Q: A glutamate on one helix of the target, a DbpA domain containing protein from Tenebrionidae, sits among several residues of a nanobody.

The target is: MGVADTKRTKLYLRLPERIVEEQQIKELHPAIARVALPRQKSRRWCTVEVDSDEVKAVVKELKSVRVNGKRVFVKVLKKEAKEADLTSLREQQ

The starting nanobody is: QVQLQESGGGLVQAGGSLRLSCAASGNISDFLIAGWYRQAPGKERELVASIWSSGSANYADSVKGRFTISRDNAKNTVYLQMNSLKPEDTAVYYCAAAKTPDLSGGRWRPGDYDYWGQGTQVTVSS

Modelled complex:
């Protein structure tokens, strides 16, 4: 039986400013492993991966960080998250 | 006002070890991030290691595998265990901490830390 590699969990992140490059996101927290940026250069969101056993701590700590005085939005994504789900997160009020 | 006090510096031969301590007058569990910077004569202050309240740690490439940062909330202290010391590790080592850091420009900088110690000298002789 193939072991599903479920030790990593995806998080949705949205910053209060445009995301220029992946390094900007990796610097937010040392547990961030992978960054996936949308292709649009006006983007303010991305997804990242963290070890699943670190998710609660990483989410709590990211909520305490500010970028230019404003909070970072963070949400845990399920493994089956689809592009439509990510699009609806972009449009939140 | 929070005060940070470093201790544990000194003179050591290359290949030796030292353990730096950073005692906080406030509750260290209130700090989101704490870390160690160092400054050699004529050089800019550089990050050595940082540790988040969760225990997640980051290290400069030059010290990975040799230095370990840790925090002990019960003792209100952050530690830097320095092994396999080299002459190029000679510097003044500073403890720094922040409760709610605010990243301008999306990068961690010394200005993003709220509190600093006075520094402790580490000298590694050949």
């Amino acid at each position: 039986m193939g072991v599903a590699d479920t030790k990593r969990t995806k998080l949705y992140l949205r910053l209060p400013e445009r995301i220029v490059e992946e390094q900007q996101i990796k610097e937010l927290h040392p547990a961030i492993a992978r960054v996936a940026l949308p292709r649009q250069k006006s983007r303010r969101w991305c997804t990242v991966e963290v070890d699943s056993d670190e998710v609660k701590a990483v989410v709590k700590e990211l909520k305490s960080v500010r970028v230019n005085g404003k909070r970072v939005f963070v949400k845990v994504l399920k493994k089956e998250a689809k592009e439509a789900d990510l699009t609806s997160l972009r449009e939140q009020q | 006002q929070v005060q940070l006090q470093e201790s544990g510096g000194g003179l050591v031969q290359a290949g030796g070890s030292l353990r730096l301590s950073c005692a906080a007058s406030g509750n260290i569990s209130d700090f989101l991030i704490a870390g160690w910077y160092r400054q050699a004569p004529g050089k800019e202050r550089e990050l050595v290691a940082s540790i988040w309240s969760s225990g997640s740690a980051n290290y400069a490439d030059s010290v990975k595998g040799r230095f370990t940062i840790s925090r002990d909330n019960a003792k209100n202290t952050v530690y830097l265990q320095m092994n396999s010391l080299k002459p190029e590790d000679t510097a003044v080592y500073y403890c720094a901490a922040a409760k709610t850091p605010d990243l301008s420009g999306g990068r961690w900088r010394p200005g993003d830390y709220d509190y600093w110690g006075q520094g402790t000298q580490v000298t590694v002789s050949s």

How do they meet?

A: That glutamate, Glu61, hydrogen-bonds to binder Ser53 and Ser54 in CDR2, while CDR3 follows the target loop from Arg66 to Gly69. Numbering is sequential along each chain, not an antibody scheme. Structures and outcomes alike are computed, so every verdict rests on a predicted interface rather than an assay. Each binder mutant is compared with the parent, the best design so far.

Q: What does threonine 100 to isoleucine do?

A: Thr100 in CDR3 grazes target Ser64. Predicted affinity is essentially unchanged, and the parent stays. Isoleucine rests against target Arg66, apparently to little benefit.

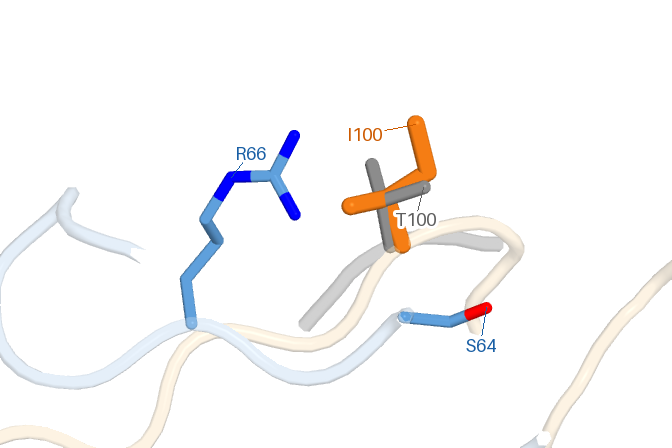
Threonine 100 (gray) to isoleucine (orange), with target Ser64 and Arg66 (blue). Throughout, dashed lines are the polar contacts of just the one model drawn; the text follows the consensus of the predictions, so the two can differ.

Q: And aspartate 102 to arginine?

A: Asp102 lies against target Arg66 and Asn68 and hydrogen-bonds to the backbone of Asn68 and Gly69. The mutation is computed to be neutral and is not kept. Arginine only brushes Arg66, and binder Leu32 leaves target Glu61; the contacts do not explain this tolerance.

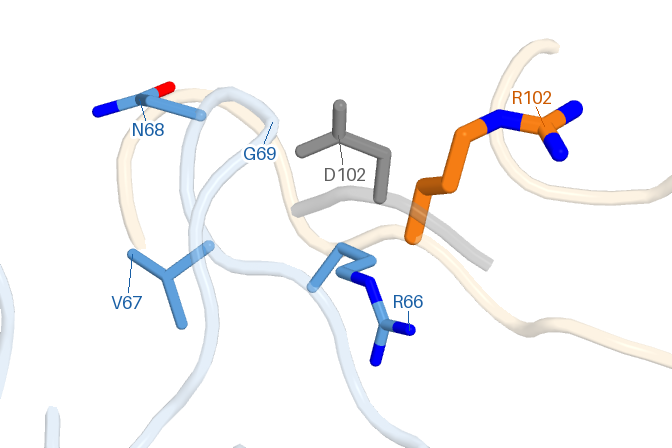
Aspartate 102 to arginine, with target Arg66 through Gly69.

Q: What about serine 53 to isoleucine, serine 54 to tryptophan and threonine 100 to glutamate?

A: Both serines bond to target Glu61, and Thr100 skims Ser64. Predicted affinity decreases sharply. No reliable pose emerges. Replacing small hydroxyl groups with bulk may be responsible, but no mutation is isolated.

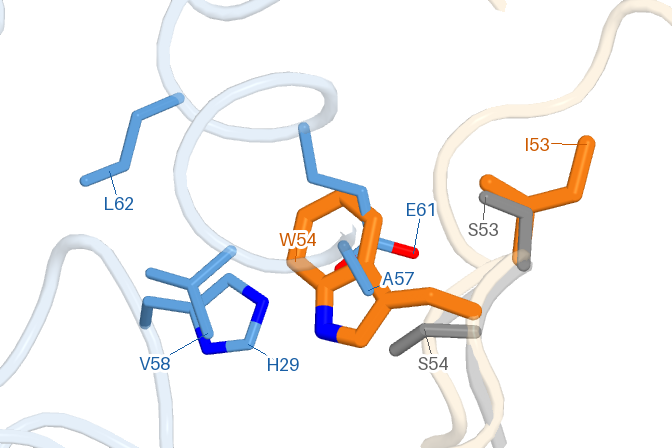
Serine 53 to isoleucine and serine 54 to tryptophan, overlaid on the parent's pose near target Ala57 and Glu61.

Q: Tryptophan 52 to arginine, serine 53 to lysine and tryptophan 108 to aspartate?

A: Trp52 covers target Leu28, His29, Pro30, Glu61 and Val65. Ser53 bonds to Glu61, and Trp108 to the target's Glu27 backbone. The combination is computed to be very unfavorable. The binder cannot be placed with confidence, perhaps because charges replace both aromatic side chains.

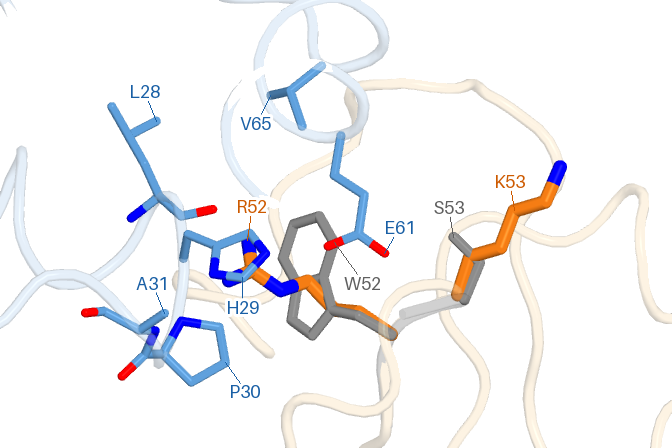
Tryptophan 52 to arginine and serine 53 to lysine, overlaid on the parent's pose near target Pro30 and Glu61.

Q: How about serine 54 to threonine, serine 56 to proline and arginine 107 to asparagine?

A: Ser54 bonds to target Glu61, Ser56 meets Pro30, and Arg107 just reaches Glu27. Predicted affinity decreases greatly. The pose is uncertain; proline might distort CDR2, though the other mutations could contribute.

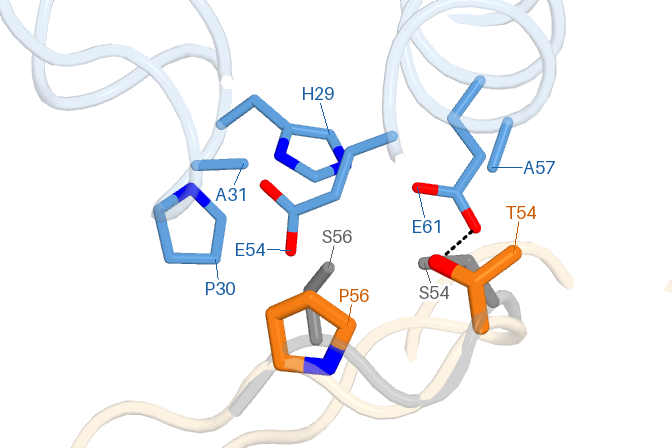
Serine 54 to threonine and serine 56 to proline, with target Pro30 and Glu61.

Q: What happens with leucine 103 to phenylalanine?

A: Leu103 in CDR3 pairs its backbone with those of target Arg66 and Asn68. Predicted affinity increases, and this mutant becomes the parent. Phenylalanine keeps those bonds and nestles against target Glu27, Leu28 and Val67, while binder Trp108 gains contact with Leu28. The ring probably fills space that leucine leaves open.

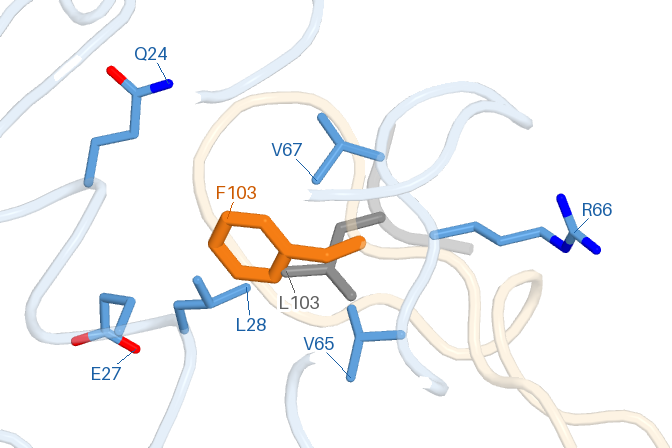
Leucine 103 to phenylalanine, with target Glu27, Leu28 and Val67.

Q: And asparagine 58 to alanine, threonine 100 to isoleucine and aspartate 102 to asparagine?

A: Asn58 and Thr100 lightly touch target Pro30 and Ser64 respectively, and Asp102 holds the loop around Asn68. The set is computed to be favorable, so all three carry forward. Ala58 sits against Pro30 and Ile100 against target Arg66. Asn102 keeps the bonds to the loop's backbone, and binder Gly105 gains one to Asn68. Credit cannot be assigned, although Ile100 alone is neutral in the starting design.

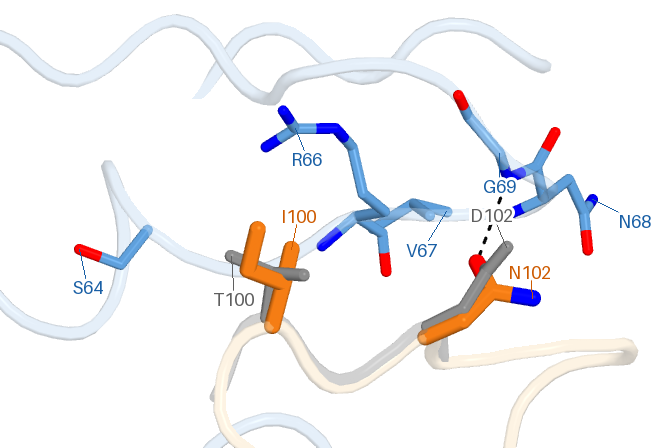
Aspartate 102 to asparagine and threonine 100 to isoleucine, with target Ser64, Arg66 and Asn68.

Q: What of serine 54 to tyrosine, proline 101 to alanine and phenylalanine 103 to leucine?

A: Ser54 bonds to target Glu61, Pro101 meets Val65 and the Arg66 backbone, and Phe103 covers Glu27, Leu28 and Val67. Predicted affinity decreases steeply. Tyr54 leans on target Ala57 and Glu61 without serine's side-chain bond, Ala101 adds a backbone bond to Ser64, and Leu103 misses Val67. Binder Gly105 and Trp108 also lose contacts, so the cost may be shared.

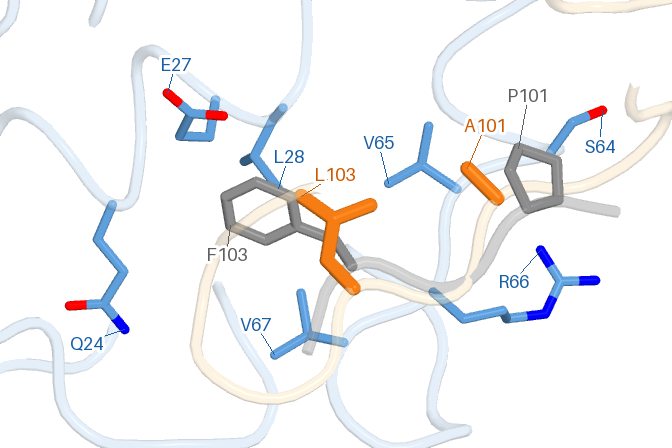
Phenylalanine 103 to leucine and proline 101 to alanine, with target Leu28, Val65 and Val67.

Q: Serine 54 to lysine, alone?

A: Ser54 holds target Glu61 through both backbone and side chain. The mutation is computed to be unfavorable. Lysine touches Ala57 and Glu61 but keeps only the backbone bond, and it approaches target Lys60. The missing hydroxyl and the repulsion probably outweigh any attraction to glutamate.

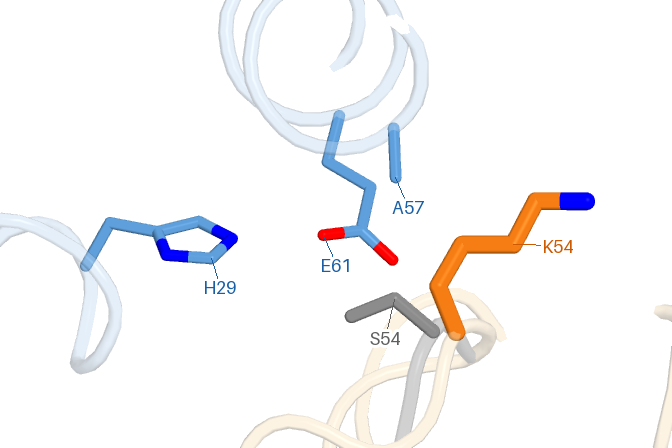
Serine 54 to lysine, with target His29, Ala57 and Glu61.

Q: What does phenylalanine 103 to tyrosine do?

A: The parent's ring lies on target Glu27, Leu28 and Val67. Predicted affinity increases, making this the new parent. Tyrosine retains those contacts, reaches target Gln24 and hydrogen-bonds to its backbone. That plausibly offsets binder Gly105 losing its bond to Asn68 and Trp108 its packing against Leu28.

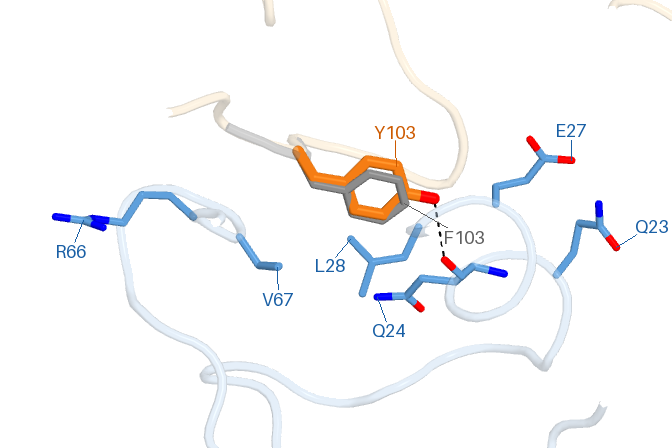
Phenylalanine 103 to tyrosine, with target Gln24, Glu27, Leu28 and Val67.

Q: And tyrosine 103 to leucine?

A: Tyr103 spans target Gln24, Glu27, Leu28 and Val67. This is computed to be strongly unfavorable. Leucine preserves the backbone pairing but packs only against Leu28, and binder Trp108 loses contacts too. Leucine seems too short to bridge helix and loop.

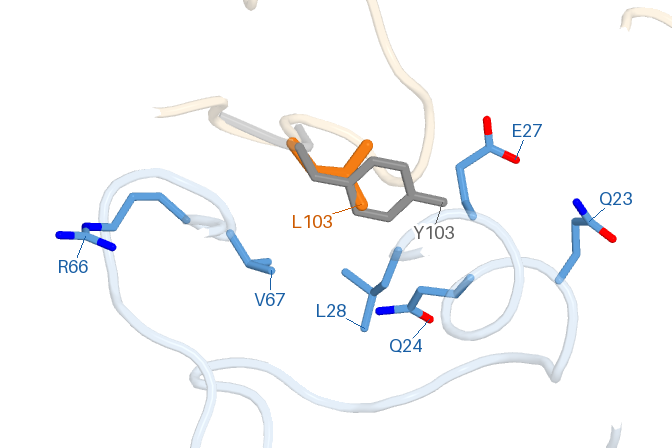
Tyrosine 103 to leucine, with target Gln24, Leu28 and Val67.

Q: How about tryptophan 108 to isoleucine?

A: Trp108 hydrogen-bonds to the backbone of target Glu27 and Leu28 and touches Val65. A large decrease in predicted affinity follows. Isoleucine makes no lasting contact, and binder Tyr103 trades its Gln24 bond and Val67 contact for others. The indole's reach and NH donor probably both matter.

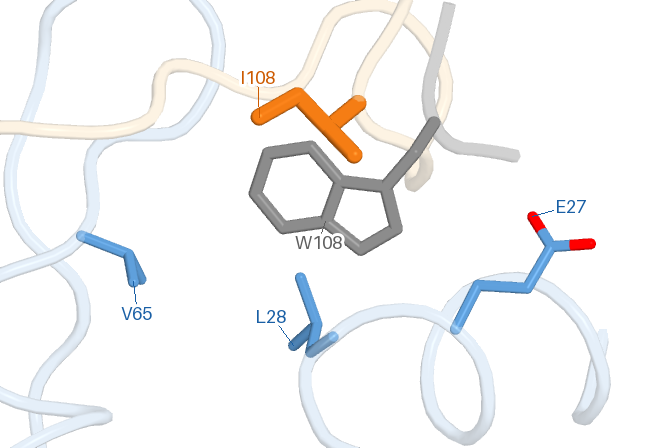
Tryptophan 108 to isoleucine, with target Glu27, Leu28 and Val65.

Q: Leucine 32 to histidine?

A: Leu32 in CDR1 rests on target Glu61 and Ser64. Predicted affinity decreases. Histidine keeps only Ser64, suggesting that a flat, polar ring fits this helix less well.

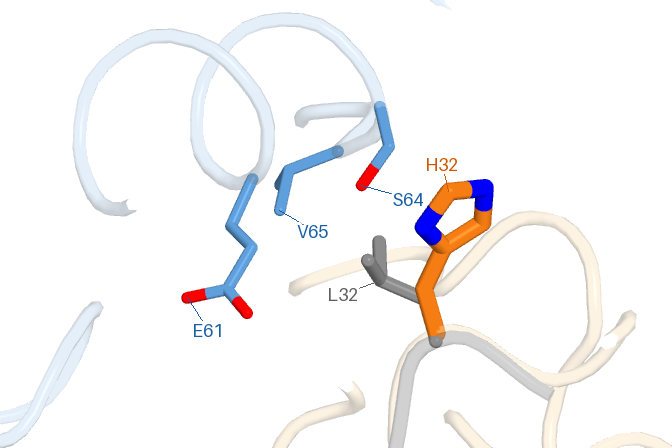
Leucine 32 to histidine, with target Glu61 and Ser64.

Q: What about tryptophan 52 to tyrosine?

A: In this parent, Trp52 covers target His29, Pro30 and Glu61. The mutation is computed to be highly unfavorable. Yet tyrosine keeps those partners and adds a bond to the target's Leu28 backbone. Binder Trp108 loses its own bond there and Tyr103 leaves Val67, so the cost may be indirect; the contacts explain it only partly.

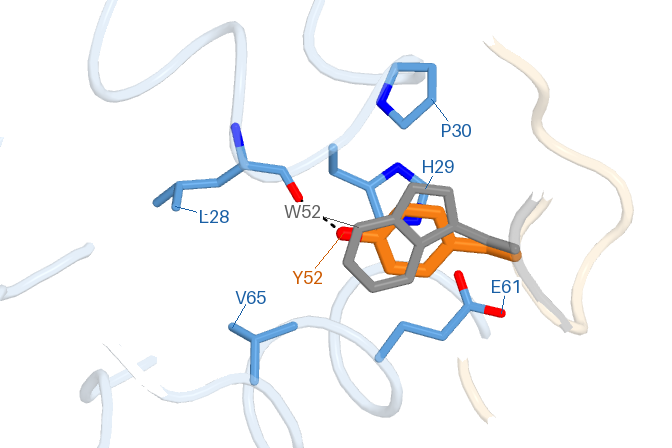
Tryptophan 52 to tyrosine, with target Leu28, His29, Pro30 and Glu61.

Q: And tryptophan 52 to glutamine?

A: This removes the same ring from target His29, Pro30 and Glu61. Predicted affinity decreases by a wide margin. No dependable pose remains, consistent with a need for a broad aromatic surface.

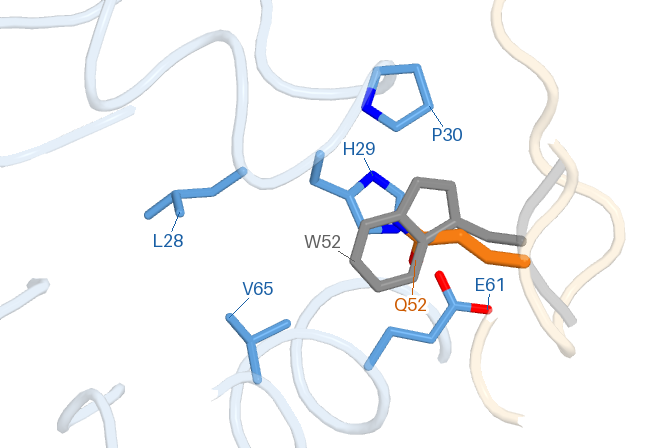
Tryptophan 52 to glutamine, with target His29, Pro30 and Glu61.

Q: What happens with lysine 99 to arginine, tyrosine 103 to leucine and aspartate 112 to serine?

A: Lys99 and Asp112 have no stable target contact, while Tyr103 reaches from target Gln24 to Val67. Predicted affinity decreases. Arg99 and Ser112 remain unengaged, and Leu103 keeps only its backbone bonds. The drop is milder than with leucine alone, possibly because binder Gly105 and Gly106 gain bonds to target Asn68 and Glu17.

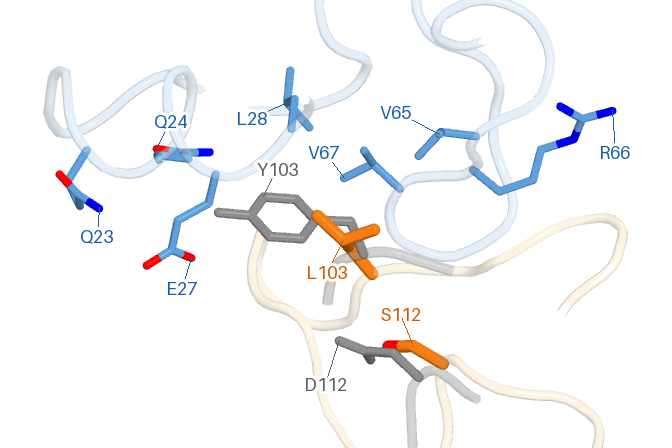
Tyrosine 103 to leucine and aspartate 112 to serine, with target Gln24, Leu28 and Val67.

Q: Which design is best overall?

A: The parent carrying Ala58, Ile100, Asn102 and Tyr103: QVQLQESGGGLVQAGGSLRLSCAASGNISDFLIAGWYRQAPGKERELVASIWSSGSAAYADSVKGRFTISRDNAKNTVYLQMNSLKPEDTAVYYCAAAKIPNYSGGRWRPGDYDYWGQGTQVTVSS

Its predicted affinity is far above the starting design's, with moderate confidence in the modelled interface.

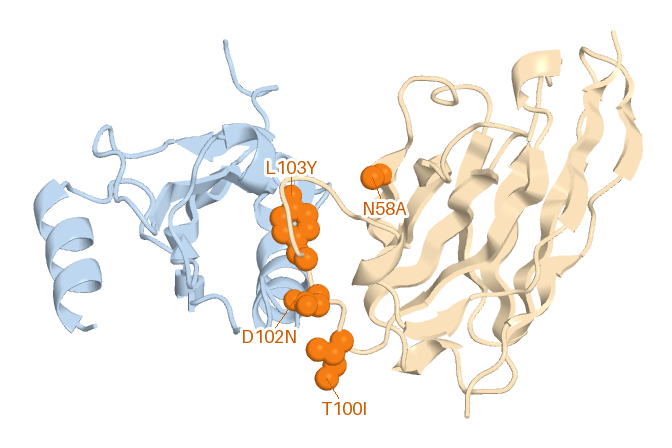
The final complex, with the target pale blue, the binder pale orange and side chains that differ from the start as orange spheres.

Q: What does this target want from a binder?

A: The predictions favor an aromatic ring at binder position 103, preferably tyrosine, bridging target Gln24, Leu28 and Val67 while the CDR3 backbone pairs with Arg66 and Asn68. They favor tryptophan at 52, over target His29 and Pro30, and at 108, bonding to the backbone of Glu27 and Leu28. Around target Glu61, they prefer leucine at 32 and small hydrogen-bonding serines at 53 and 54, though 53 is never changed alone. Binder Ala58, Ile100 and Asn102 are supported only as a group. The predictions argue against shrinking the aromatic side chains, crowding Glu61 with bulky ones, or placing positive charge beside target Lys60.